The target is a DUF1993 domain-containing protein from Sphingomonadales.

Target sequence: MPISLYDALVPSWLQIAQAVRGLLDKAEGWCTEKGVAESEILNARLADDMFPLTFQIASVANHSFGAIKGARAGVFSPVPPATPPASIADLKAILDEAIAGLKQVTAEEMEGFIGRDMRFSVPAHGIEMPFTAENYLLSFAQPNFYFHATTAYDILRARGVELGKRDFLGAVRIKAD

Starting binder sequence: GFSEETRERLEKIAEESETKDPDAAFWEAWRLDYDAVENGIDDFTPEELRMLRRIFGRYKRDI

Folding the sequences together gives this model.
């Protein structure tokens, strides 16, 4: 049997989104322990022309559950948070909302997207990219999700939060004997 | 295009983005742009696009 669209995306989105939330728990504890203001972590970035941690976390949500909302609607534009994140707790809330949404997605719904038209649209930047919904999810949303999740890990690691690759991978699905 | 109020706000943000907090400028412009599109605006003037490019251009490699 071939792997389903659900099996290709949702379990791993959940795995990594939950792991990234765990990185934020560690970052919150680290800020308290070291006496570092959370704003220094929220505004941290890998390069002057890259987005800070706040955007990386918003993008993890936008390219996981946000992508499913886009498939439902037939169009996706990146959604800003209702208010700019001002704390690590705000970042965790963004991920918690995405995780809660992903937990309600069914295999039947995901299979129902296959073959539908969808587009990525940012008119203010002149961007209109048509996709099938499955190719949007697999070739655009999924790579973006991992790009931003990895960037979030790297920002935190570079700032001194004690993280390892196991913290990023989270609950891998090891084959039982 | 944007409303006159929003265009004026974007102009102020664009002027300040190079000398103040570019992250704050980005967040506000993103919200204003998103809200305009949600209200059915899909055609922007060359001037409006220039203001957006000033605000977002720093990040263009990752947009």
């Amino acid at each position: 049997m071939p792997i389903s669209l659900y099996d290709a995306l949702v379990p791993s989105w959940l795995q990594i989104a939950q792991a990234v939330r765990g990185l934020l728990d560690k970052a919150e504890g680290w800020c308290t322990e070291k006496g570092v203001a959370e704003s220094e972590i929220l505004n941290a970035r890998l390069a002057d022309d890259m987005f800070p941690l706040t955007f990386q976390i918003a993008s993890v949500a936008n390219h996981s559950f946000g992508a499913i909302k886009g498939a439902r609607a037939g169009v996706f534009s990146p959604v800003p948070p209702a208010t700019p994140p001002a704390s690590i707790a705000d970042l965790k809330a963004i991920l918690d909302e995405a995780i809660a949404g992903l937990k309600q997605v069914t295999a039947e719904e995901m299979e129902g997207f296959i073959g539908r038209d969808m587009r990525f649209s940012v008119p203010a930047h002149g961007i209109e990219m048509p996709f099938t919904a499955e190719n949007y999810l697999l070739s655009f949303a999924q790579p973006n999700f991992y790009f931003h999740a990895t960037t979030a890990y790297d920002i935190l690691r570079a700032r001194g939060v004690e993280l390892g690759k196991r913290d990023f991978l989270g609950a891998v699905r090891i084959k039982a004997d | 295009g944007f409303s006159e109020e929003t265009r004026e706000r974007l102009e102020k943000i664009a002027e300040e983005s190079e000398t103040k907090d570019p992250d704050a400028a980005f967040w506000e412009a993103w919200r204003l742009d998103y809200d305009a599109v949600e209200n059915g605006i899909d055609d922007f003037t060359p001037e409006e696009l220039r203001m957006l490019r000033r605000i977002f251009g720093r990040y263009k490699r990752d947009i």

All structures and changes in binding described here are computed predictions, and none has been confirmed by measurement.

## Step 1: Positions 26 and 61

If you mutate the binder's Phe26 to Leu and Arg61 to Lys, predicted binding goes down. In the starting design, Phe26, on the second helix, rests against the target's Phe51 and Phe55, while Arg61, in the tail, forms a salt bridge with the target's Asp49. The mutant cannot be placed confidently on the target, so its contacts are unknown. The starting sequence remains the working design, the one we build on.

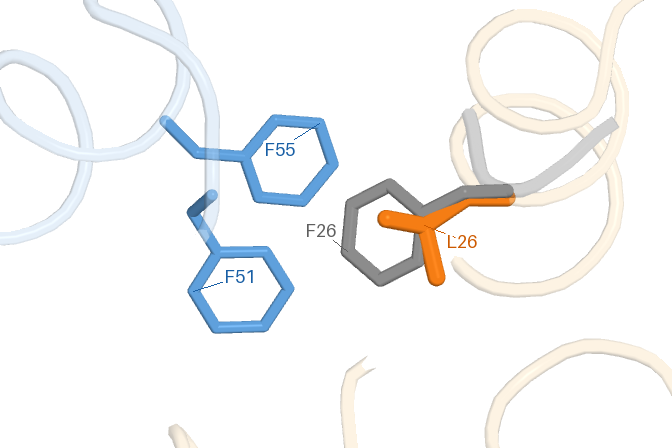
Phe26 to Leu near the target's Phe51 and Phe55, with the old side chain gray, the new one orange and target residues blue. Each close-up shows one of several predicted models, with close polar atoms joined by dashes; the description keeps to bonds found in a majority of the models.

## Step 2: Positions 23 and 59

When introduced together, Asp23 to Gln and Tyr59 to Phe impair predicted binding. Asp23, on the second helix, pairs with the target's Arg45 and touches Pro52; Tyr59, in the tail, lies against the target's Met50 and Phe51. Glutamine removes a charge and phenylalanine a hydroxyl, but no reliable binding geometry emerges to show which matters. Neither is kept.

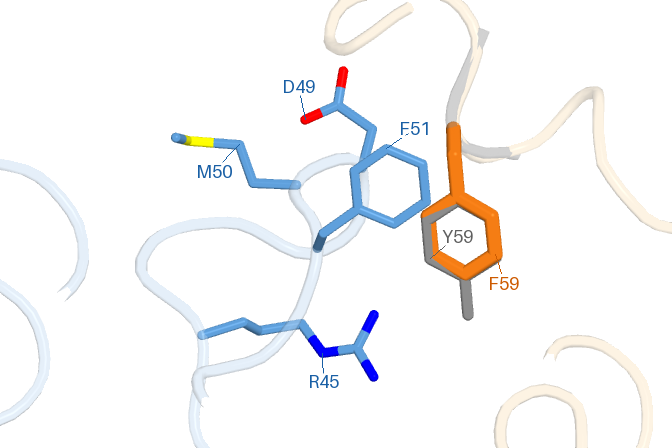
Tyr59 to Phe, with the target's Arg45, Asp49, Met50 and Phe51.

## Step 3: Positions 34, 58 and 63

According to the structural model, Tyr34 to Phe, Arg58 to Gln and Ile63 to Met together decrease binding. Beforehand, Tyr34 covers the target's Val79 and Pro80, Arg58 hydrogen bonds to the backbone of its Asp48, and Ile63 meets its Phe51 and His125. The mutant's placement is too uncertain to explain the loss, and all three are dropped.

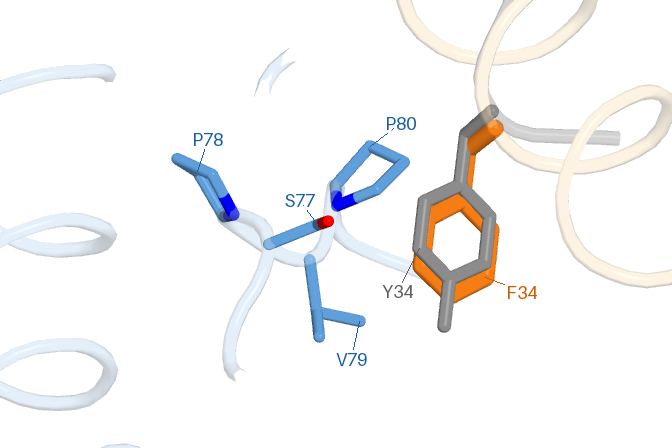
Tyr34 to Phe beside the target loop from Ser77 to Pro80.

## Step 4: Position 59

Predicted binding after Tyr59 to Phe alone is on par with that of the working design. The ring still lies against the target's Met50 and Phe51 and now also touches Asp49. The hydroxyl therefore seems dispensable, which casts suspicion on Asp23 to Gln in step 2. With nothing gained, Tyr59 stays.

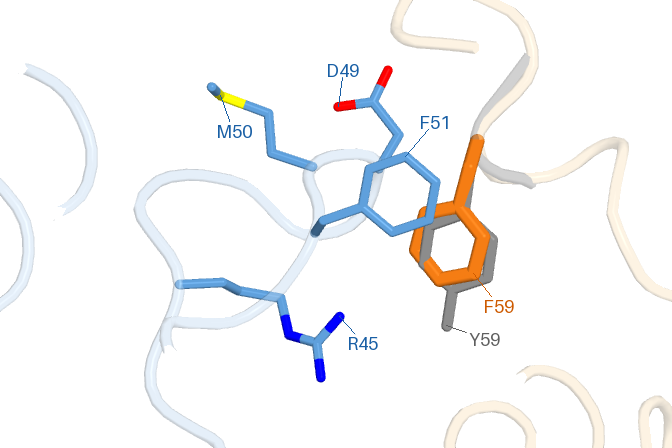
Tyr59 to Phe, with the target's Asp49, Met50 and Phe51.

## Step 5: Positions 6, 27 and 58

Our model estimates that Thr6 to Asp, Trp27 to Tyr and Arg58 to Lys together boost binding. Position 6, on the first helix, has no lasting target contact either way. Tyr27 gives up tryptophan's contacts with the target's Thr54 and Pro85, but adds Thr83 and hydrogen bonds to the backbone of Pro81 and Ala82. Lys58 keeps the backbone bond to the target's Asp48 and adds a salt bridge with it, despite sitting near the like-charged Arg45.

Elsewhere, the binder's Asp33 and Asp42 reach the target's Ala124 and Pro123, respectively, while Trp30 loses touch with the target's Phe55. The new polar contacts plausibly help, though the credit cannot be divided. All three mutations enter the working design.

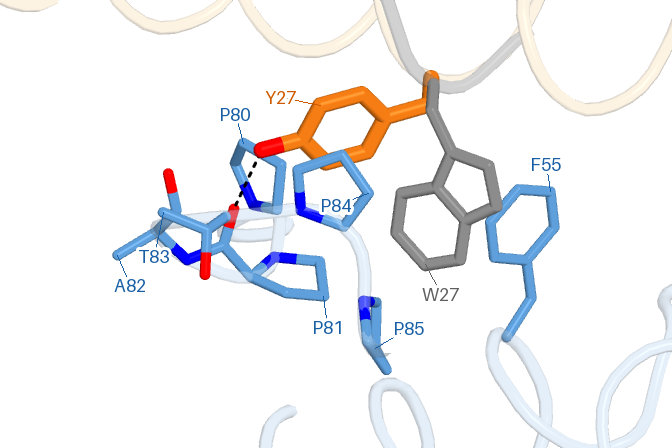
Trp27 to Tyr, with the target's Phe55 and the loop from Pro80 to Pro85.

## Step 6: Position 52

Basically, Leu52 to Phe pushes predicted binding sharply upward. Both side chains, on the binder's third helix, contact the target's Ala124, and the binder's Asp33 now gains a hydrogen bond to that alanine's backbone. Alanine's small side chain leaves room for a bulky neighbor, so the ring may fill the space better and steady the nearby bond. Phe52 is carried forward.

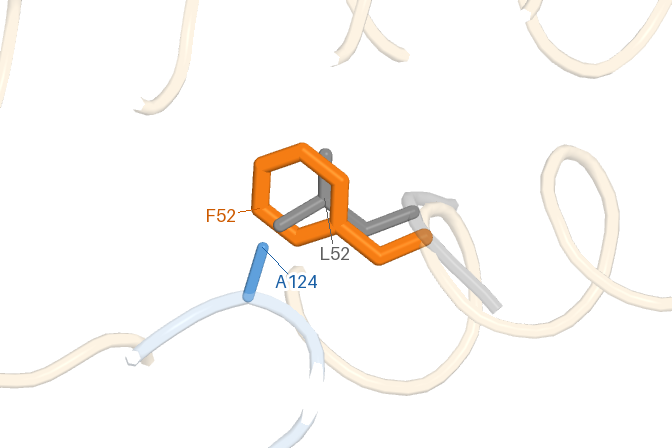
Leu52 to Phe beside the target's Ala124.

## Step 7: Positions 44, 52 and 61

If you mutate Phe44 to Leu, Phe52 back to Leu and Arg61 to Met, predicted binding falls steeply. Phe44, in the loop before the third helix, covers the target's Pro123 and Ala124, whereas leucine only grazes Pro123. Leu52 still meets Ala124 but reverses the previous gain. Uncharged Met61 loses the salt bridge with the target's Asp49 and merely brushes Phe147. Each change could contribute, and none is kept.

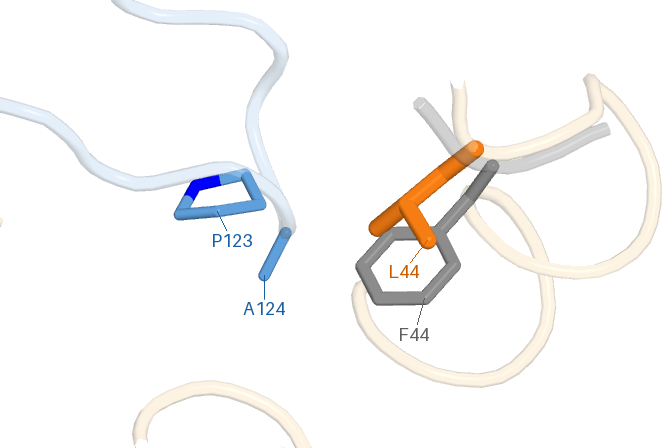
Phe44 to Leu beside the target's Pro123 and Ala124.

## Step 8: Positions 23 and 56

Introduced as a pair, Asp23 to Glu and Phe56 to Val impair modelled binding. Glu23 preserves both the salt bridge with the target's Arg45 and the contact with Pro52. Phe56, on the third helix, lies against the target's Ala124 and His125, while the much shorter valine hardly reaches His125. The missing ring is the likelier cause, although it is not tested alone. Both mutations are set aside.

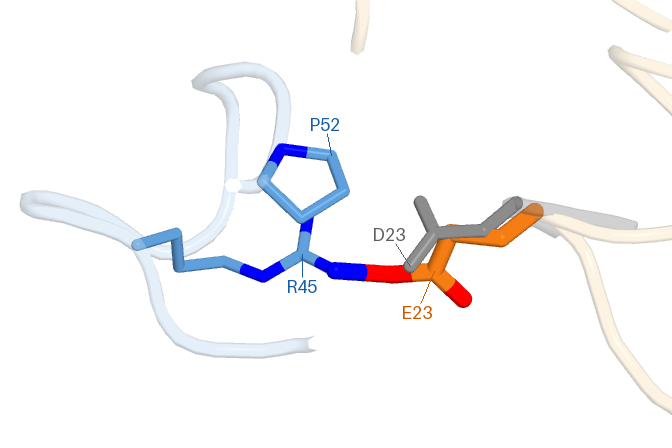
Asp23 to Glu, with the target's Arg45 and Pro52.

## Step 9: Positions 33 and 58

According to the structural model, Asp33 to Glu with Lys58 to Tyr decreases binding. Glu33, on the second helix, keeps aspartate's packing and backbone hydrogen bond at the target's Ala124. Tyr58 loses lysine's hydrogen bond to the target's Asp48 and only skims Asp48 and Asp49. A flexible, positive side chain probably suits this acidic loop better than a neutral ring. The working design is unchanged.

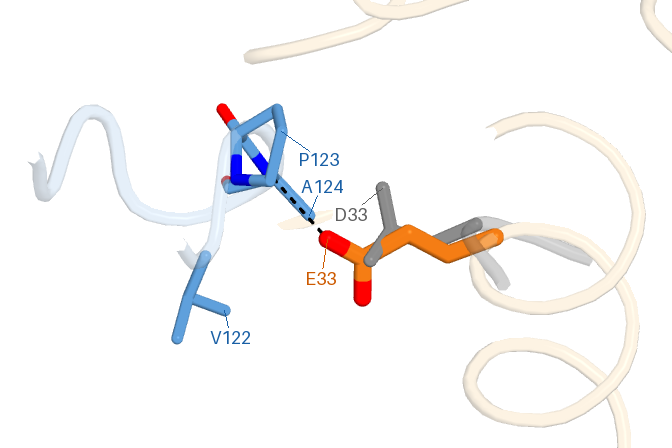
Asp33 to Glu, with the target's Val122, Pro123 and Ala124.

## Step 10: Positions 23, 59 and 63

Predicted binding after Asp23 to Ser, Tyr59 to Trp and Ile63 to Val is far worse than that of the working design. Ser23 trades the salt bridge with the target's Arg45 for a hydrogen bond and no longer touches Pro52. Trp59 spreads from the target's Phe51 onto Asp49 and Met50, while Val63 still meets His125. The binder's Lys58 also loses contact with the target's Asp49. The lost charge pair may outweigh the wider packing, or tryptophan may displace the tail. All three are discarded.

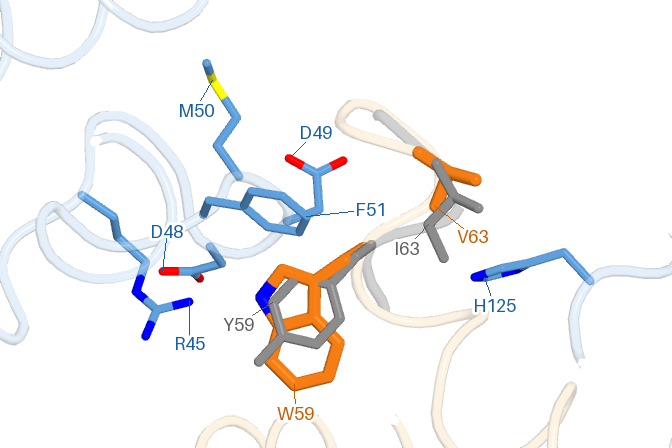
Tyr59 to Trp and Ile63 to Val, with the target's Asp49, Met50, Phe51 and His125.

## Step 11: Position 44

Our model estimates that Phe44 to Tyr leaves binding about the same. The ring still covers the target's Pro123 and Ala124, although the binder's Asp33 loses its hydrogen bond to Ala124 and its Leu49 slips off that residue. The hydroxyl appears tolerated, and the Asp33 bond may not be essential. Phe44 stays.

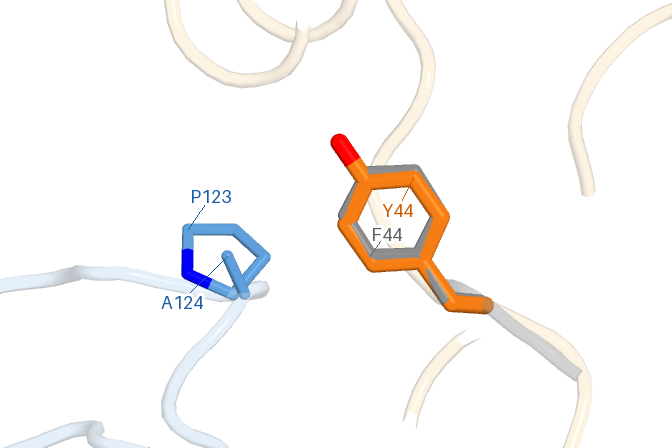
Phe44 to Tyr beside the target's Pro123 and Ala124.

## Step 12: Positions 30 and 33

Basically, Trp30 to Phe with Asp33 to Glu pushes predicted binding downward. In the working design, Trp30, on the second helix, spans the target's Phe55 and Pro78 through Pro81, and hydrogen bonds to the Pro78 backbone. Phenylalanine is smaller and has no ring NH; it loses that bond along with Phe55 and Pro81. Glu33 again preserves the contacts with the target's Ala124, so position 30 is the stronger suspect. Neither is kept.

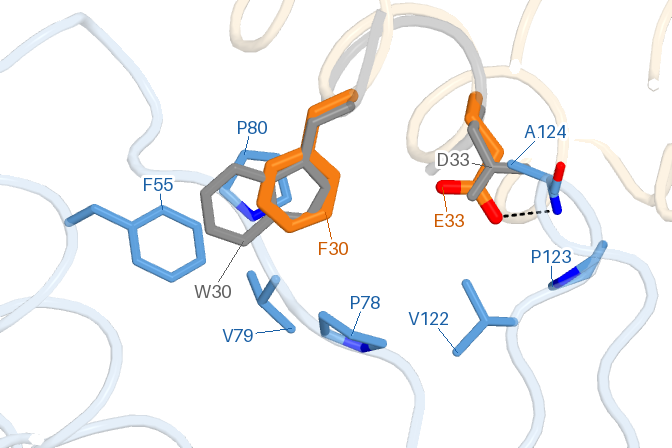
Trp30 to Phe and Asp33 to Glu, with the target's Phe55, Pro78 to Pro80, and Ala124.

## Step 13: Positions 33, 52 and 59

If you mutate Asp33 to Glu, Phe52 to Leu and Tyr59 to Phe, binding is expected to go down. Glu33 and Leu52 both touch the target's Ala124, but the backbone hydrogen bond from position 33 disappears. Phe59 contacts the target's Asp49, Met50 and Phe51, as in step 4, where it made little difference. Given step 6, losing Phe52 probably explains much of the decline. The working design stands.

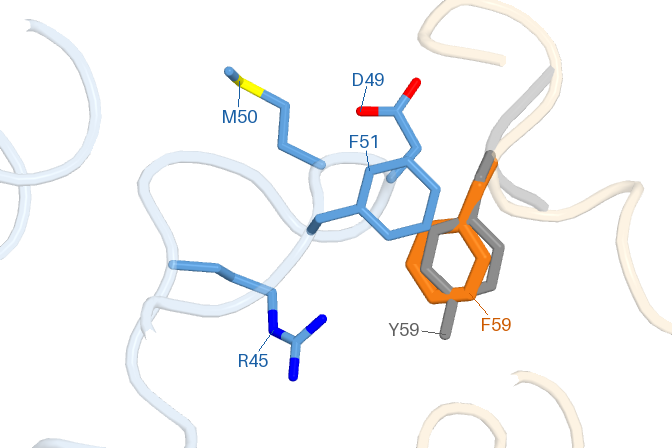
Tyr59 to Phe, with the target's Arg45 and Asp49 to Phe51.

## Step 14: Position 27

When introduced on its own, Tyr27 to Phe impairs predicted binding. The ring still rests on the target's Pro81, Thr83 and Pro84, but the hydrogen bonds to the backbone of Pro81 and Ala82 vanish. Since only the hydroxyl is removed, those bonds very likely matter. Compare position 59, where the same swap has little effect. Tyr27 is retained.

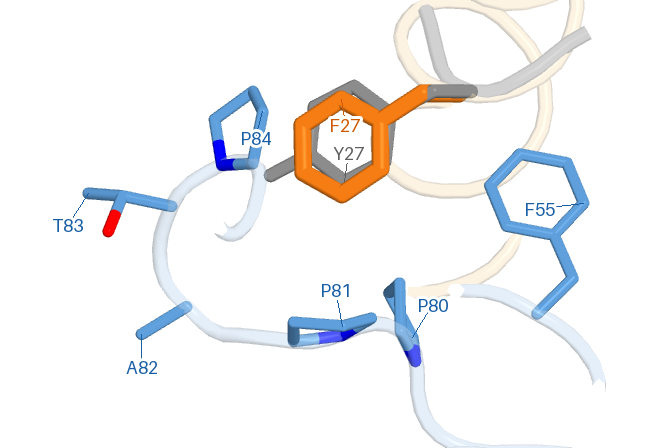
Tyr27 to Phe beside the target loop from Pro80 to Pro84.

## Step 15: Position 30

According to the structural model, Trp30 to Ile greatly decreases binding. Isoleucine reaches only the target's Pro78 and Pro80 and makes no backbone hydrogen bond. Its neighbors suffer too: Tyr27 shifts onto the target's Pro80, losing Thr83 and the bond to Ala82, while Tyr34 loses Pro80. Prolines pack well against flat aromatic faces, and tryptophan seems to organize the binder's whole hold on this loop. Trp30 stays.

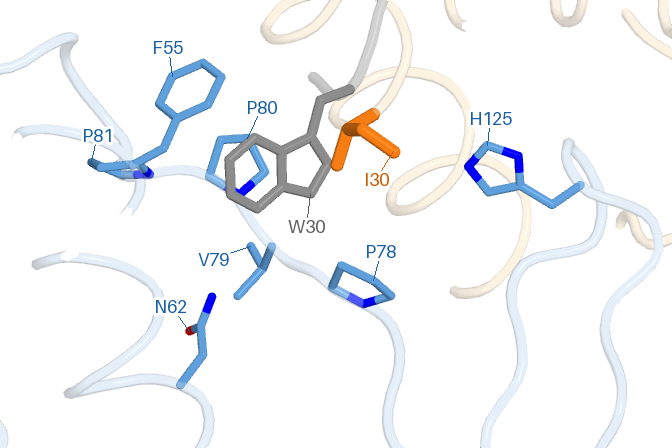
Trp30 to Ile, with the target's Phe55 and Pro78 to Pro81.

## Step 16: Positions 37 and 42

Predicted binding after Val37 to Gln and Asp42 to Thr is better than that of the working design. Gln37, on the second helix, keeps valine's contact with the target's Pro123, and its longer, polar side chain adds a hydrogen bond to Ser77. In the following binder loop, Thr42 settles against Pro123, which aspartate only grazed. Either change could outweigh the lost contact between the binder's Leu49 and the target's Ala124. Both are kept.

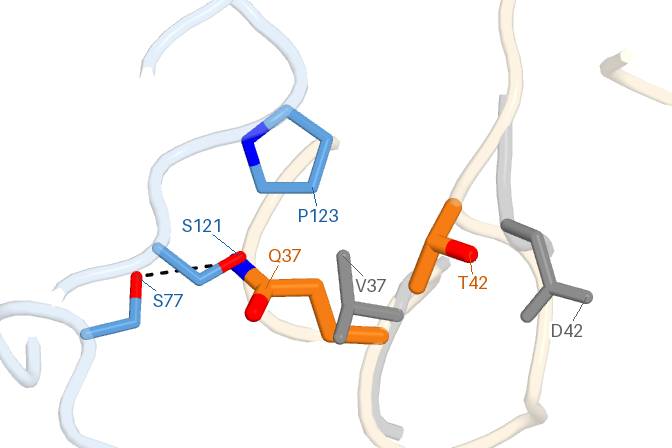
Val37 to Gln and Asp42 to Thr, with the target's Ser77, Ser121 and Pro123.

## What the target asks of a binder

The best design overall carries Asp6, Tyr27, Gln37, Thr42, Phe52 and Lys58. Its interface is modelled with confidence, and it is predicted to bind far better than the starting design.

Final binder sequence: GFSEEDRERLEKIAEESETKDPDAAFYEAWRLDYDAQENGITDFTPEELRMFRRIFGKYKRDI

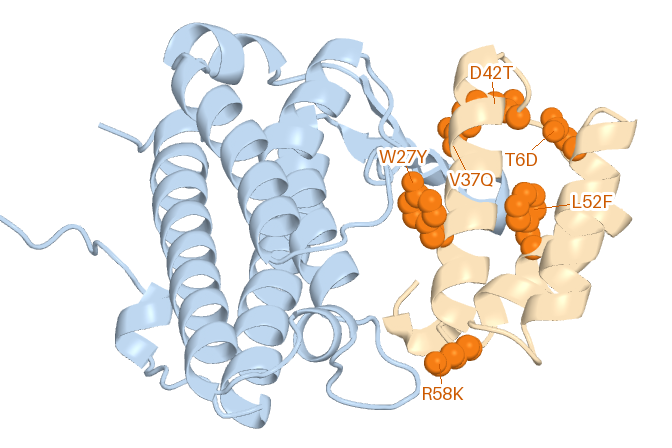
The whole final complex, with the target pale blue, the binder pale orange and side chains that differ from the start as orange spheres.

Along the target's proline-rich loop, Pro78 to Pro84, the predictions favor aromatic side chains that also hydrogen bond to the backbone: Trp30 and Tyr27, each supported by a single mutation. Around the target's Pro123 to His125, they favor bulky rings, most clearly Phe52, and probably Phe56 and either Phe or Tyr at 44. The binder's Gln37 and Thr42 are favored as a pair beside this patch.

Near the target's Arg45, Asp48 and Asp49, the predictions lean toward complementary charges on the binder's Asp23, Lys58 and Arg61, though this evidence comes from combined mutations. The rings at binder positions 26 and 59 cover the target's Phe51, with Tyr or Phe serving at 59. Overall, the predictions argue against swapping interface rings for smaller aliphatic side chains, removing the Tyr27 hydroxyl, or neutralizing the paired charges.